# Nanobody substitutions against a Micrococcales transferase

The site on this Micrococcales transferase posed a mixed chemical problem. Its strands and loops set aromatic and aliphatic side chains among glutamates, histidines and arginines, so a binder had to cover greasy surface while leaving polar groups with partners or access to water.

Target sequence: MKKRYEELETEDGVTVRYRRHDNGGGLVAMAATVDPTTYVAETAWVDPGATIGGGAHIGAHVWVEPGAVVGPHAQLGTHVHVGRGAVIGSDARLATRVSVGAGAHVADDTRVPAEAVVPARTQVTPATSHTLAA

Starting nanobody sequence: QVQLVESGGGMVQPGGSLRLSCAASGFTSDYGLMSWVRRAPGKGPEWVSTIVLGSGLRNYADSVKGRFTISRDNAKNTLYLQMNSLKPEDTALYYCAAGPSLYQFDHWGQGTQVTVSS

Here is the predicted structure of the unmutated complex.
Amino acid sequence: MKKRYEELETEDGVTVRYRRHDNGGGLVAMAATVDPTTYVAETAWVDPGATIGGGAHIGAHVWVEPGAVVGPHAQLGTHVHVGRGAVIGSDARLATRVSVGAGAHVADDTRVPAEAVVPARTQVTPATSHTLAA
Amino acid sequence: QVQLVESGGGMVQPGGSLRLSCAASGFTSDYGLMSWVRRAPGKGPEWVSTIVLGSGLRNYADSVKGRFTISRDNAKNTLYLQMNSLKPEDTALYYCAAGPSLYQFDHWGQGTQVTVSS
Repeated sequence: MKKRYEELETEDGVTVRYRRHDNGGGLVAMAATVDPTTYVAETAWVDPGATIGGGAHIGAHVWVEPGAVVGPHAQLGTHVHVGRGAVIGSDARLATRVSVGAGAHVADDTRVPAEAVVPARTQVTPATSHTLAA
Repeated sequence: QVQLVESGGGMVQPGGSLRLSCAASGFTSDYGLMSWVRRAPGKGPEWVSTIVLGSGLRNYADSVKGRFTISRDNAKNTLYLQMNSLKPEDTALYYCAAGPSLYQFDHWGQGTQVTVSS
């Protein structure tokens, strides 16, 4: 028998549910808000409280942590990690294996190169993205 | 690249307890879950427990619920499995695993043997 959702528990025993997103099959918490037009790859994982706008592309093996915000039309490459409460601006493009630290902000239209690390609670803009360490 | 090393296995009598550890090195934020999977003699792998690294959410196979507790020390990058009220059927090689989604295990450790017998 195949489940329509997966159940997980908090440390205190409170149940949380995840379901498969129709566009792409990725695993999305029921407490997350993901626009139906956004593609979420089958191996991607979107945690509770995350918000993902329309027309975005969430690539394979992407992990979107709790409370993160991904703006409309953002493009996240494979193995991208979006840390807790991080904000990815509209139309931003994050290449393969980019890691965005907790509370970090990637401004609209920013292109973050492959393997770059955006440190926690920092801001990256189109003017500064080329300076990121890998 | 992720390397996972399990420890803490051993022999214990029924009703006893053990705590397994999994030291992760080279771990990046590529994967959101860590799991324990066991393989009993002559059987295929059986999922035991998973913890979601970002949220701390967890779940357990029905066969271990109430007896086993998964936890993680983020500061030490170490996964734990506290096993209580152990039974002979818990005898198995226990693996630590990491992956991007539930029941998808891309990286495995070498395993640590747990033997429950009188």

All complexes were computer models, and all binding outcomes were predicted from them rather than measured. Each round was compared with the parent sequence, the best design up to that point. Substitutions always refer to the binder, and numbering runs sequentially along each chain.

## Round 1: G32Y, G54M, S55E

Together, G32Y, G54M and S55E were predicted to be strongly unfavorable for binding. In the parent, the backbone of CDR2 residue G54 hydrogen-bonded to target R84, G32 in CDR1 grazed target W63, and S55 lay near target Y18 and D47. The variant could not be placed reliably. Crowding, or repulsion between E55 and target D47, may have contributed, but the substitutions were not separated.

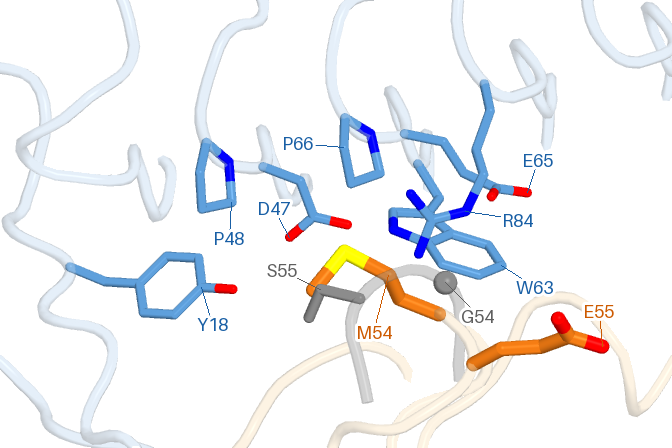
G54M and S55E near target Y18, D47, W63 and R84, with old side chains gray, new ones orange and target residues blue. In every panel, a dashed line is a polar contact in that particular model; the text goes by what most predictions agree on, which may be fewer bonds.

## Round 2: L57Y

Under L57Y, predicted binding to the target was far worse. The CDR2 leucine had nestled against target strand residues L8, E9, T10, V16 and Y18, and no dependable complex emerged with tyrosine. A larger, rigid ring probably fitted this patch poorly.

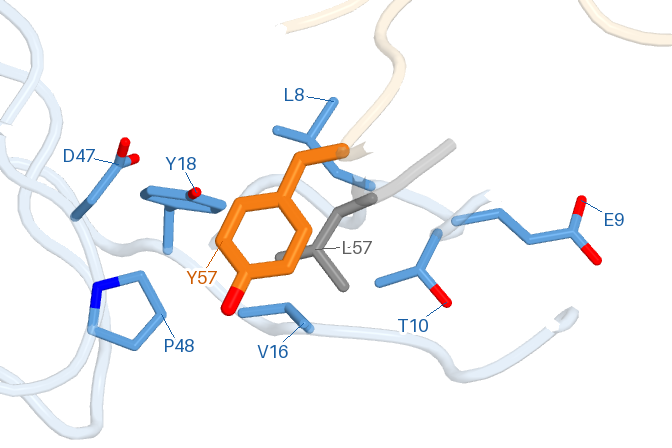
L57Y among target L8, E9, T10, V16 and Y18.

## Round 3: S29H, G32M, Y103A

Logged S29H, G32M and Y103A. Predicted affinity for the target: roughly maintained. Binder residue 29 moved from target H81 to S99, and M32 settled against target W45 and W63. In CDR3, A103 gave up the tyrosine's hydrogen bond to target E6, and L102 left target L27. Gains and losses may have cancelled, and the parent sequence was kept.

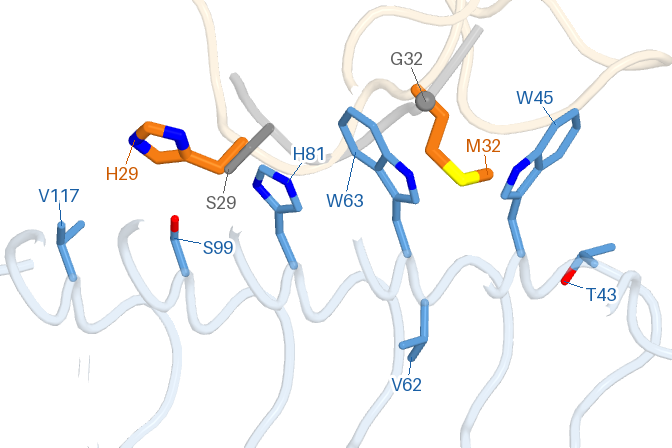
S29H and G32M with target W45, W63, H81 and S99.

## Round 4: G32S

As for G32S, the binder ended up binding far better in the model, and the substitution was carried forward. Glycine had only brushed target W63, and serine made no lasting target contact. Elsewhere, binder S101 gained a hydrogen bond to target R20, while binder L33, L53 and G54 lost their respective contacts with target W45, W63 and R84. These changes did not readily explain so large a gain. Serine is less flexible than glycine and may have steadied CDR1.

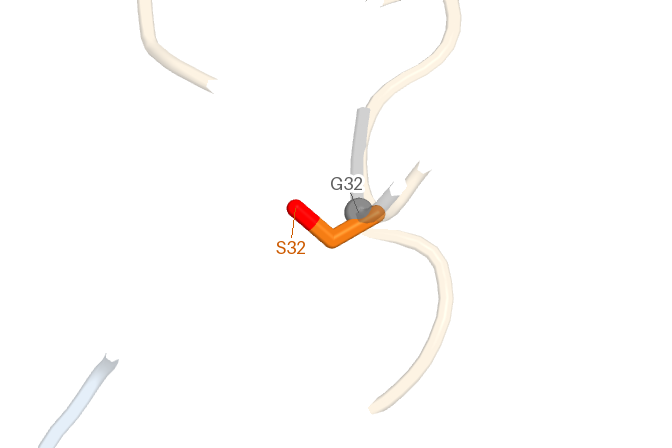
G32S, with the old binder laid onto the new pose and no target residue near enough to draw.

## Round 5: R58N

Annotation for R58N: strongly affinity-reducing, by prediction. R58 in CDR2 had made a backbone-to-backbone hydrogen bond with target E9 and rested against target E11. The variant found no convincing pose. Asparagine has the same backbone groups, so the loss more likely reflected arginine's reach or its positive charge beside this acidic stretch.

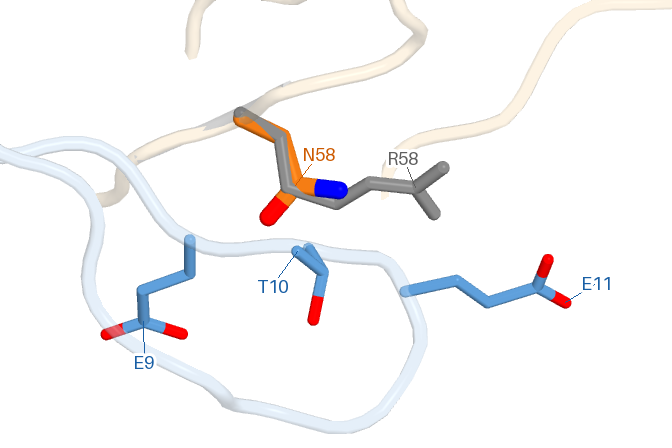
R58N laid onto the earlier design's pose, beside target E9, T10 and E11.

## Round 6: L33Y, G54F, S101N

The combination of L33Y, G54F and S101N was a predicted gain for binding and became the parent sequence. L33 had lacked a steady partner, whereas Y33 pressed against target W45 and hydrogen-bonded to it. F54 covered target W45 and W63, where glycine had only skimmed W63. N101 traded serine's hydrogen bond to target R20 for contact with target T43.

Binder L57 and R58 also gained packing against target W45 and E9, respectively, while L102 lost target L27. Covering the broad tryptophan rings plausibly helped, although this round could credit no single substitution.

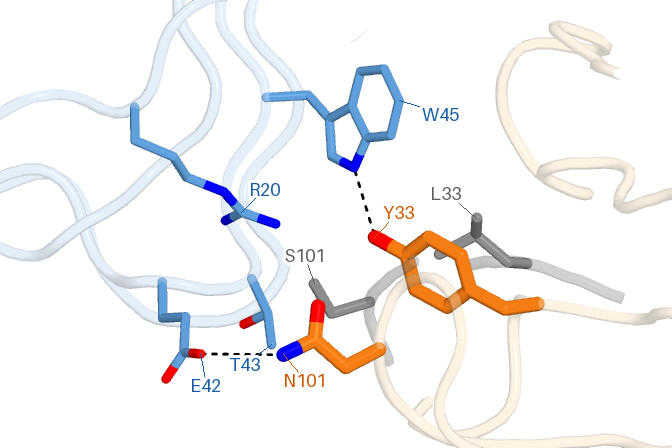
S101N and L33Y with target R20, E42, T43 and W45.

## Round 7: N59I

N59I was computed to be neutral for binding and was not retained. Asparagine had lightly touched target E7 and L8, and isoleucine leaned on L8. Binder N101 switched from target T43 to a hydrogen bond with R20, and Y103 came against target E6. The added hydrophobic contact brought no evident net benefit.

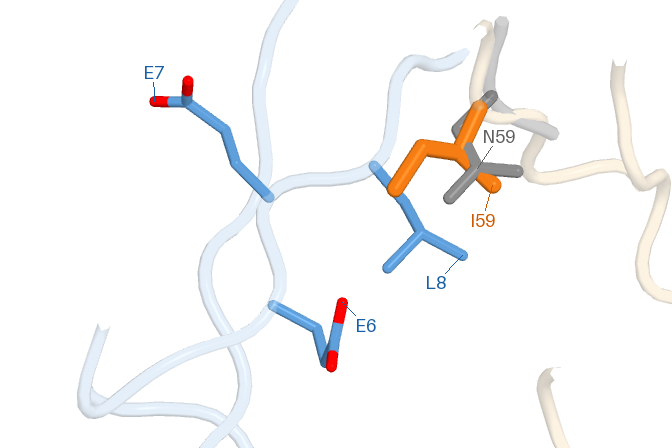
N59I beside target E6, E7 and L8.

## Round 8: S29H, F54R, N59R

Under S29H, F54R and N59R, modelled binding was much worse. H29 lost serine's hydrogen bond to target H79. R54 kept contact with target W63 but not W45, and binder Y33 lost its hydrogen bond to W45. R59 reached target L8 and formed a salt bridge with target E6, but also approached the like charge of target K3. Poorer tryptophan coverage and repulsion were both plausible costs.

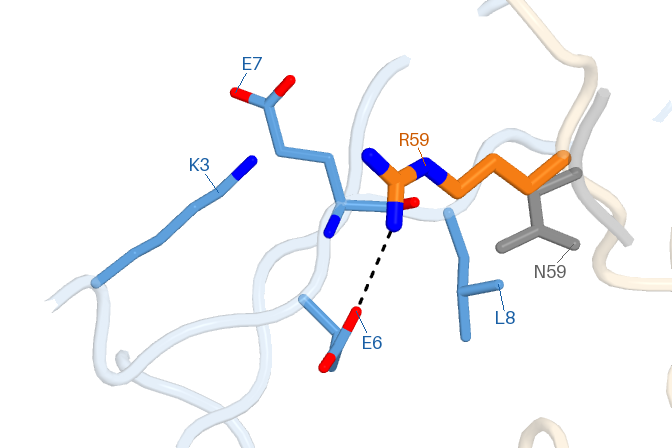
N59R with target K3, E6, E7 and L8.

## Round 9: Y33L

Logged Y33L. Predicted affinity for the target: improved, and the leucine was carried forward. It only grazed target W45, giving up tyrosine's packing and hydrogen bond, and binder L57 also left W45. However, binder N101 exchanged target T43 for a hydrogen bond to R20, and L102 regained target L27. The smaller residue may have let CDR3 seat better. The reversal also implied that the round 6 gain came from G54F, S101N or both.

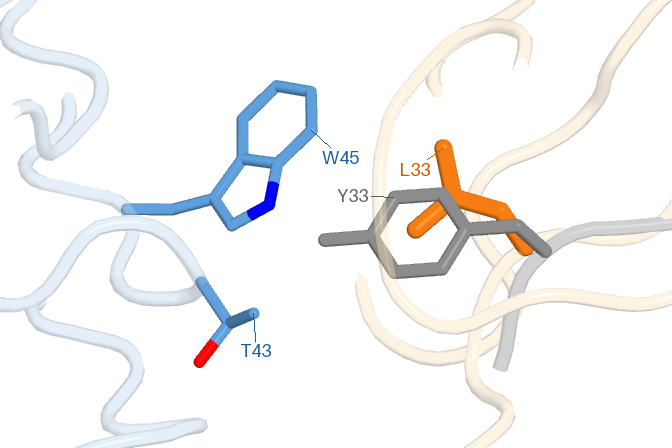
Y33L next to target T43 and W45.

## Round 10: L102N

L102N was a large predicted loss for binding. Leucine had lain against target E6, L27 and W45, whereas asparagine met target E42 instead. Binder N101 and L33 took up contact with target L27 and W45, respectively, but binder D30, S55 and Y60 lost interactions further away. A polar amide was probably a poor cover for this largely nonpolar patch.

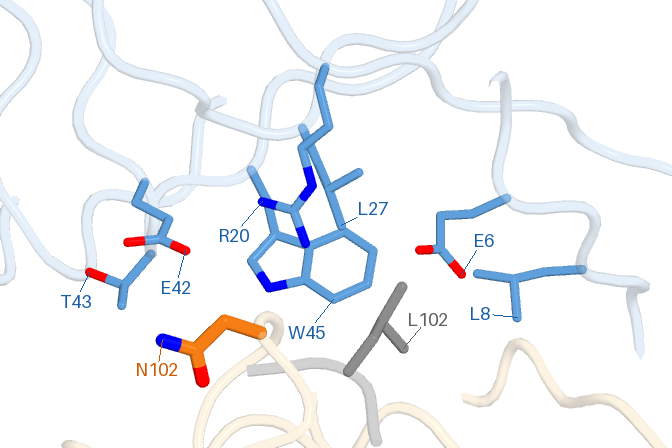
L102N among target E6, L27, E42 and W45.

## Round 11: Y103K

Annotation for Y103K: affinity-neutral in the prediction, so the parent sequence stood. Tyrosine had scarcely reached target E6, and lysine formed a salt bridge with it, while binder N101 lost a hydrogen bond to target E42. Exposed salt bridges often barely repay the cost of displacing water, which may have applied here.

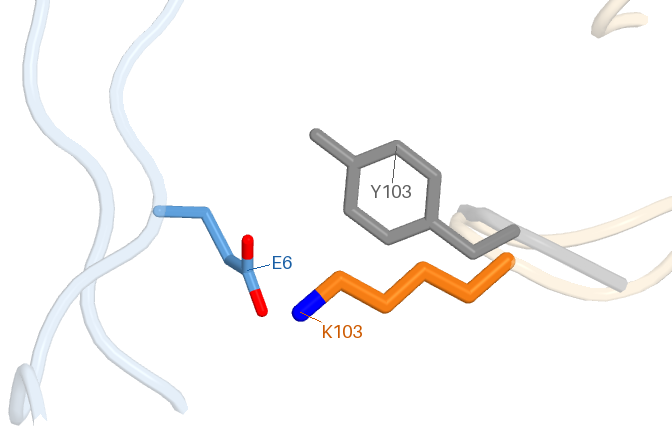
Y103K beside target E6.

## Round 12: L102Y

L102Y was a heavy loss for computed binding. Tyrosine kept leucine's contacts with target E6, L27 and W45 and added target L8, so contacts alone did not explain the result. Taken with L102N, it suggested a need for both the shape and the nonpolar character of leucine.

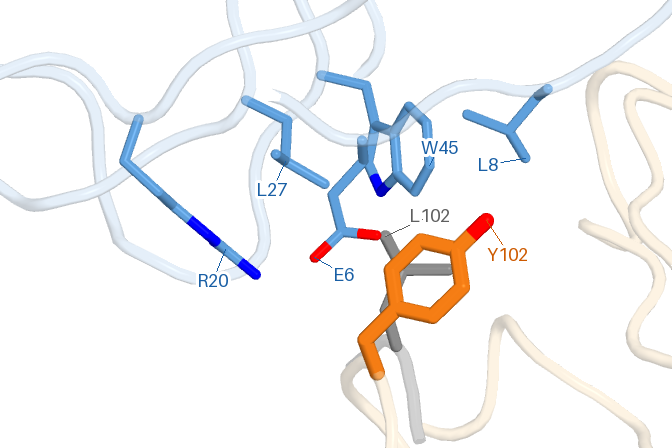
L102Y among target E6, L8, L27 and W45.

## Round 13: N101D

N101D was neutral for predicted binding and was not adopted. Asparagine had hydrogen-bonded to target R20 and E42. Aspartate made a salt bridge with R20 but put a negative charge near E42, so attraction and repulsion probably offset each other.

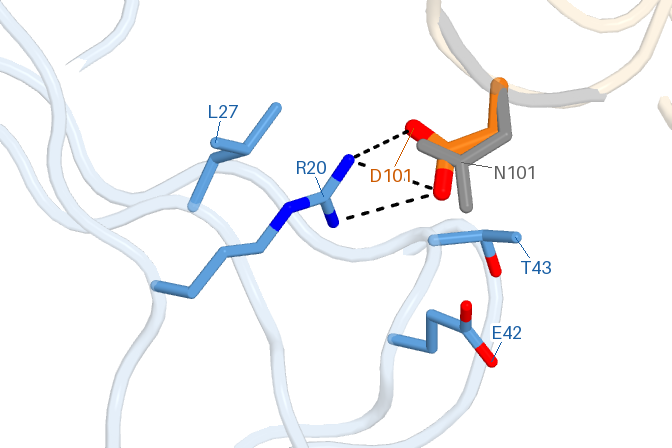
N101D with target R20, L27, E42 and T43.

## Round 14: S29G, L57D, R58T

Under S29G, L57D and R58T, binding was expected to be far worse. The parent's S29 had hydrogen-bonded to target H79, L57 had covered target L8, E9, T10 and Y18, and R58 had held target E9 and E11. The variant's placement was uncertain. A carboxylate beside target E9 was a likely liability, although any of the substitutions could have contributed.

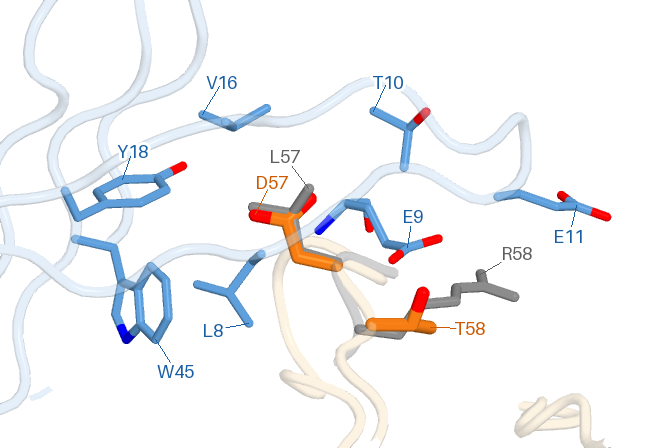
L57D and R58T laid onto the earlier design's pose, near target L8, E9, T10, E11 and Y18.

## Round 15: S55M, G56Y, N101E

Logged S55M, G56Y and N101E. Predicted affinity: sharply worsened. S55 had rested on target W63, G56 had brushed target E9, and N101 had linked target R20 and E42. With no trustworthy model of the variant complex, added bulk in CDR2 and repulsion from target E42 remained only possible causes.

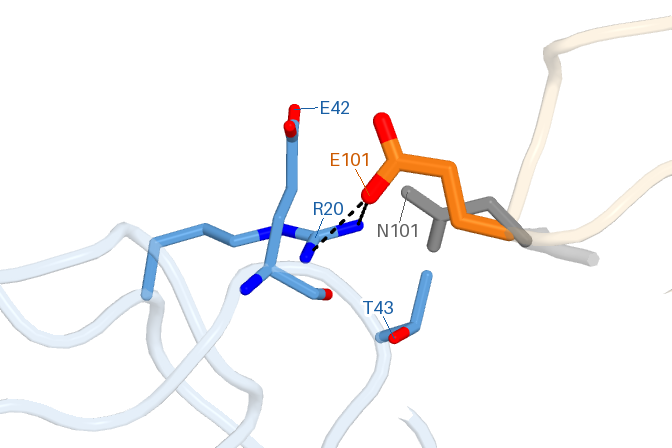
N101E with target R20, E42 and T43.

## Round 16: D30N, F54S, Y103E

As for D30N, F54S and Y103E, the binder ended up with far weaker predicted binding. D30 had hydrogen-bonded to target H61 and H79, F54 had spanned target W45 and W63, and Y103 had sat at the edge of target E6. No clear binding mode remained. Losing the aromatic ring, weakening the histidine interactions or placing an acid near target E6 could each have mattered.

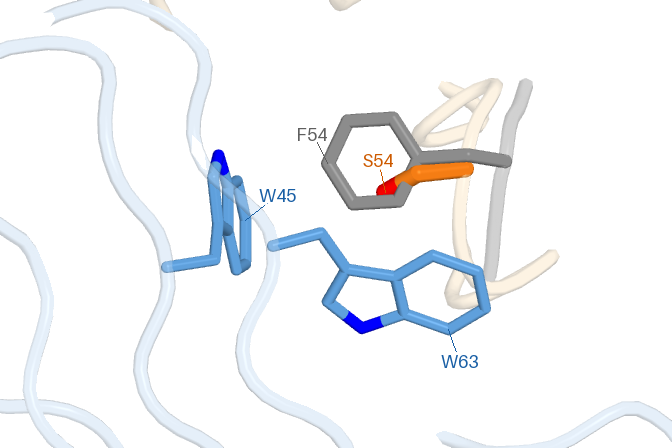
F54S laid onto the earlier design's pose, beside target W45 and W63.

## The final design: G32S, G54F, S101N

The round 9 variant ranked highest in the series, with far better predicted binding than the start and a confidently modelled interface.

Final sequence: QVQLVESGGGMVQPGGSLRLSCAASGFTSDYSLMSWVRRAPGKGPEWVSTIVLFSGLRNYADSVKGRFTISRDNAKNTLYLQMNSLKPEDTALYYCAAGPNLYQFDHWGQGTQVTVSS

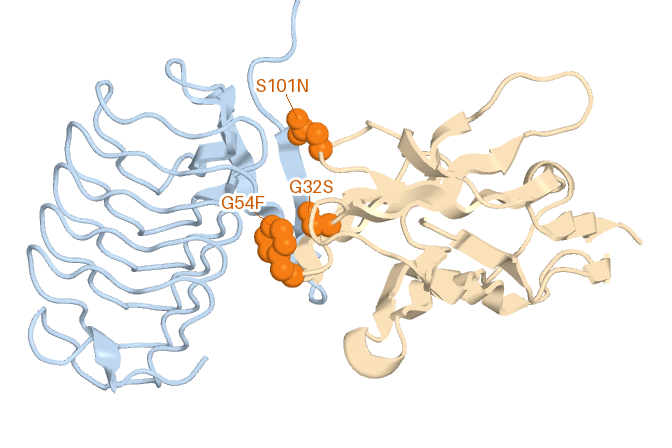
The whole final complex, with the target pale blue, the binder pale orange and the side chains changed by G32S, G54F and S101N as orange spheres.

## What this target wants from a binder

The predictions favored well-fitted hydrophobic cover for target W45, W63 and L27, supplied by binder V52, an aromatic F54 and an aliphatic L102. Along the target stretch from E7 to E11, they favored leucine at binder position 57 and arginine at 58, supported by N59 and framework Y60. Serine was strongly preferred to glycine at binder position 32, apparently through an indirect effect.

Polar contacts completed the modelled interface: binder S29 and D30 met the target histidines, and asparagine or aspartate at 101 engaged target R20. Binder positions 59 and 103 tolerated some change without benefit.

The predictions argued against tyrosine at binder position 57 or 102 and asparagine at 58 or 102. Less certainly, because they were tried only in combinations, they also disfavored an acid at 57, polar residues at 54 and added bulk at 55 and 56.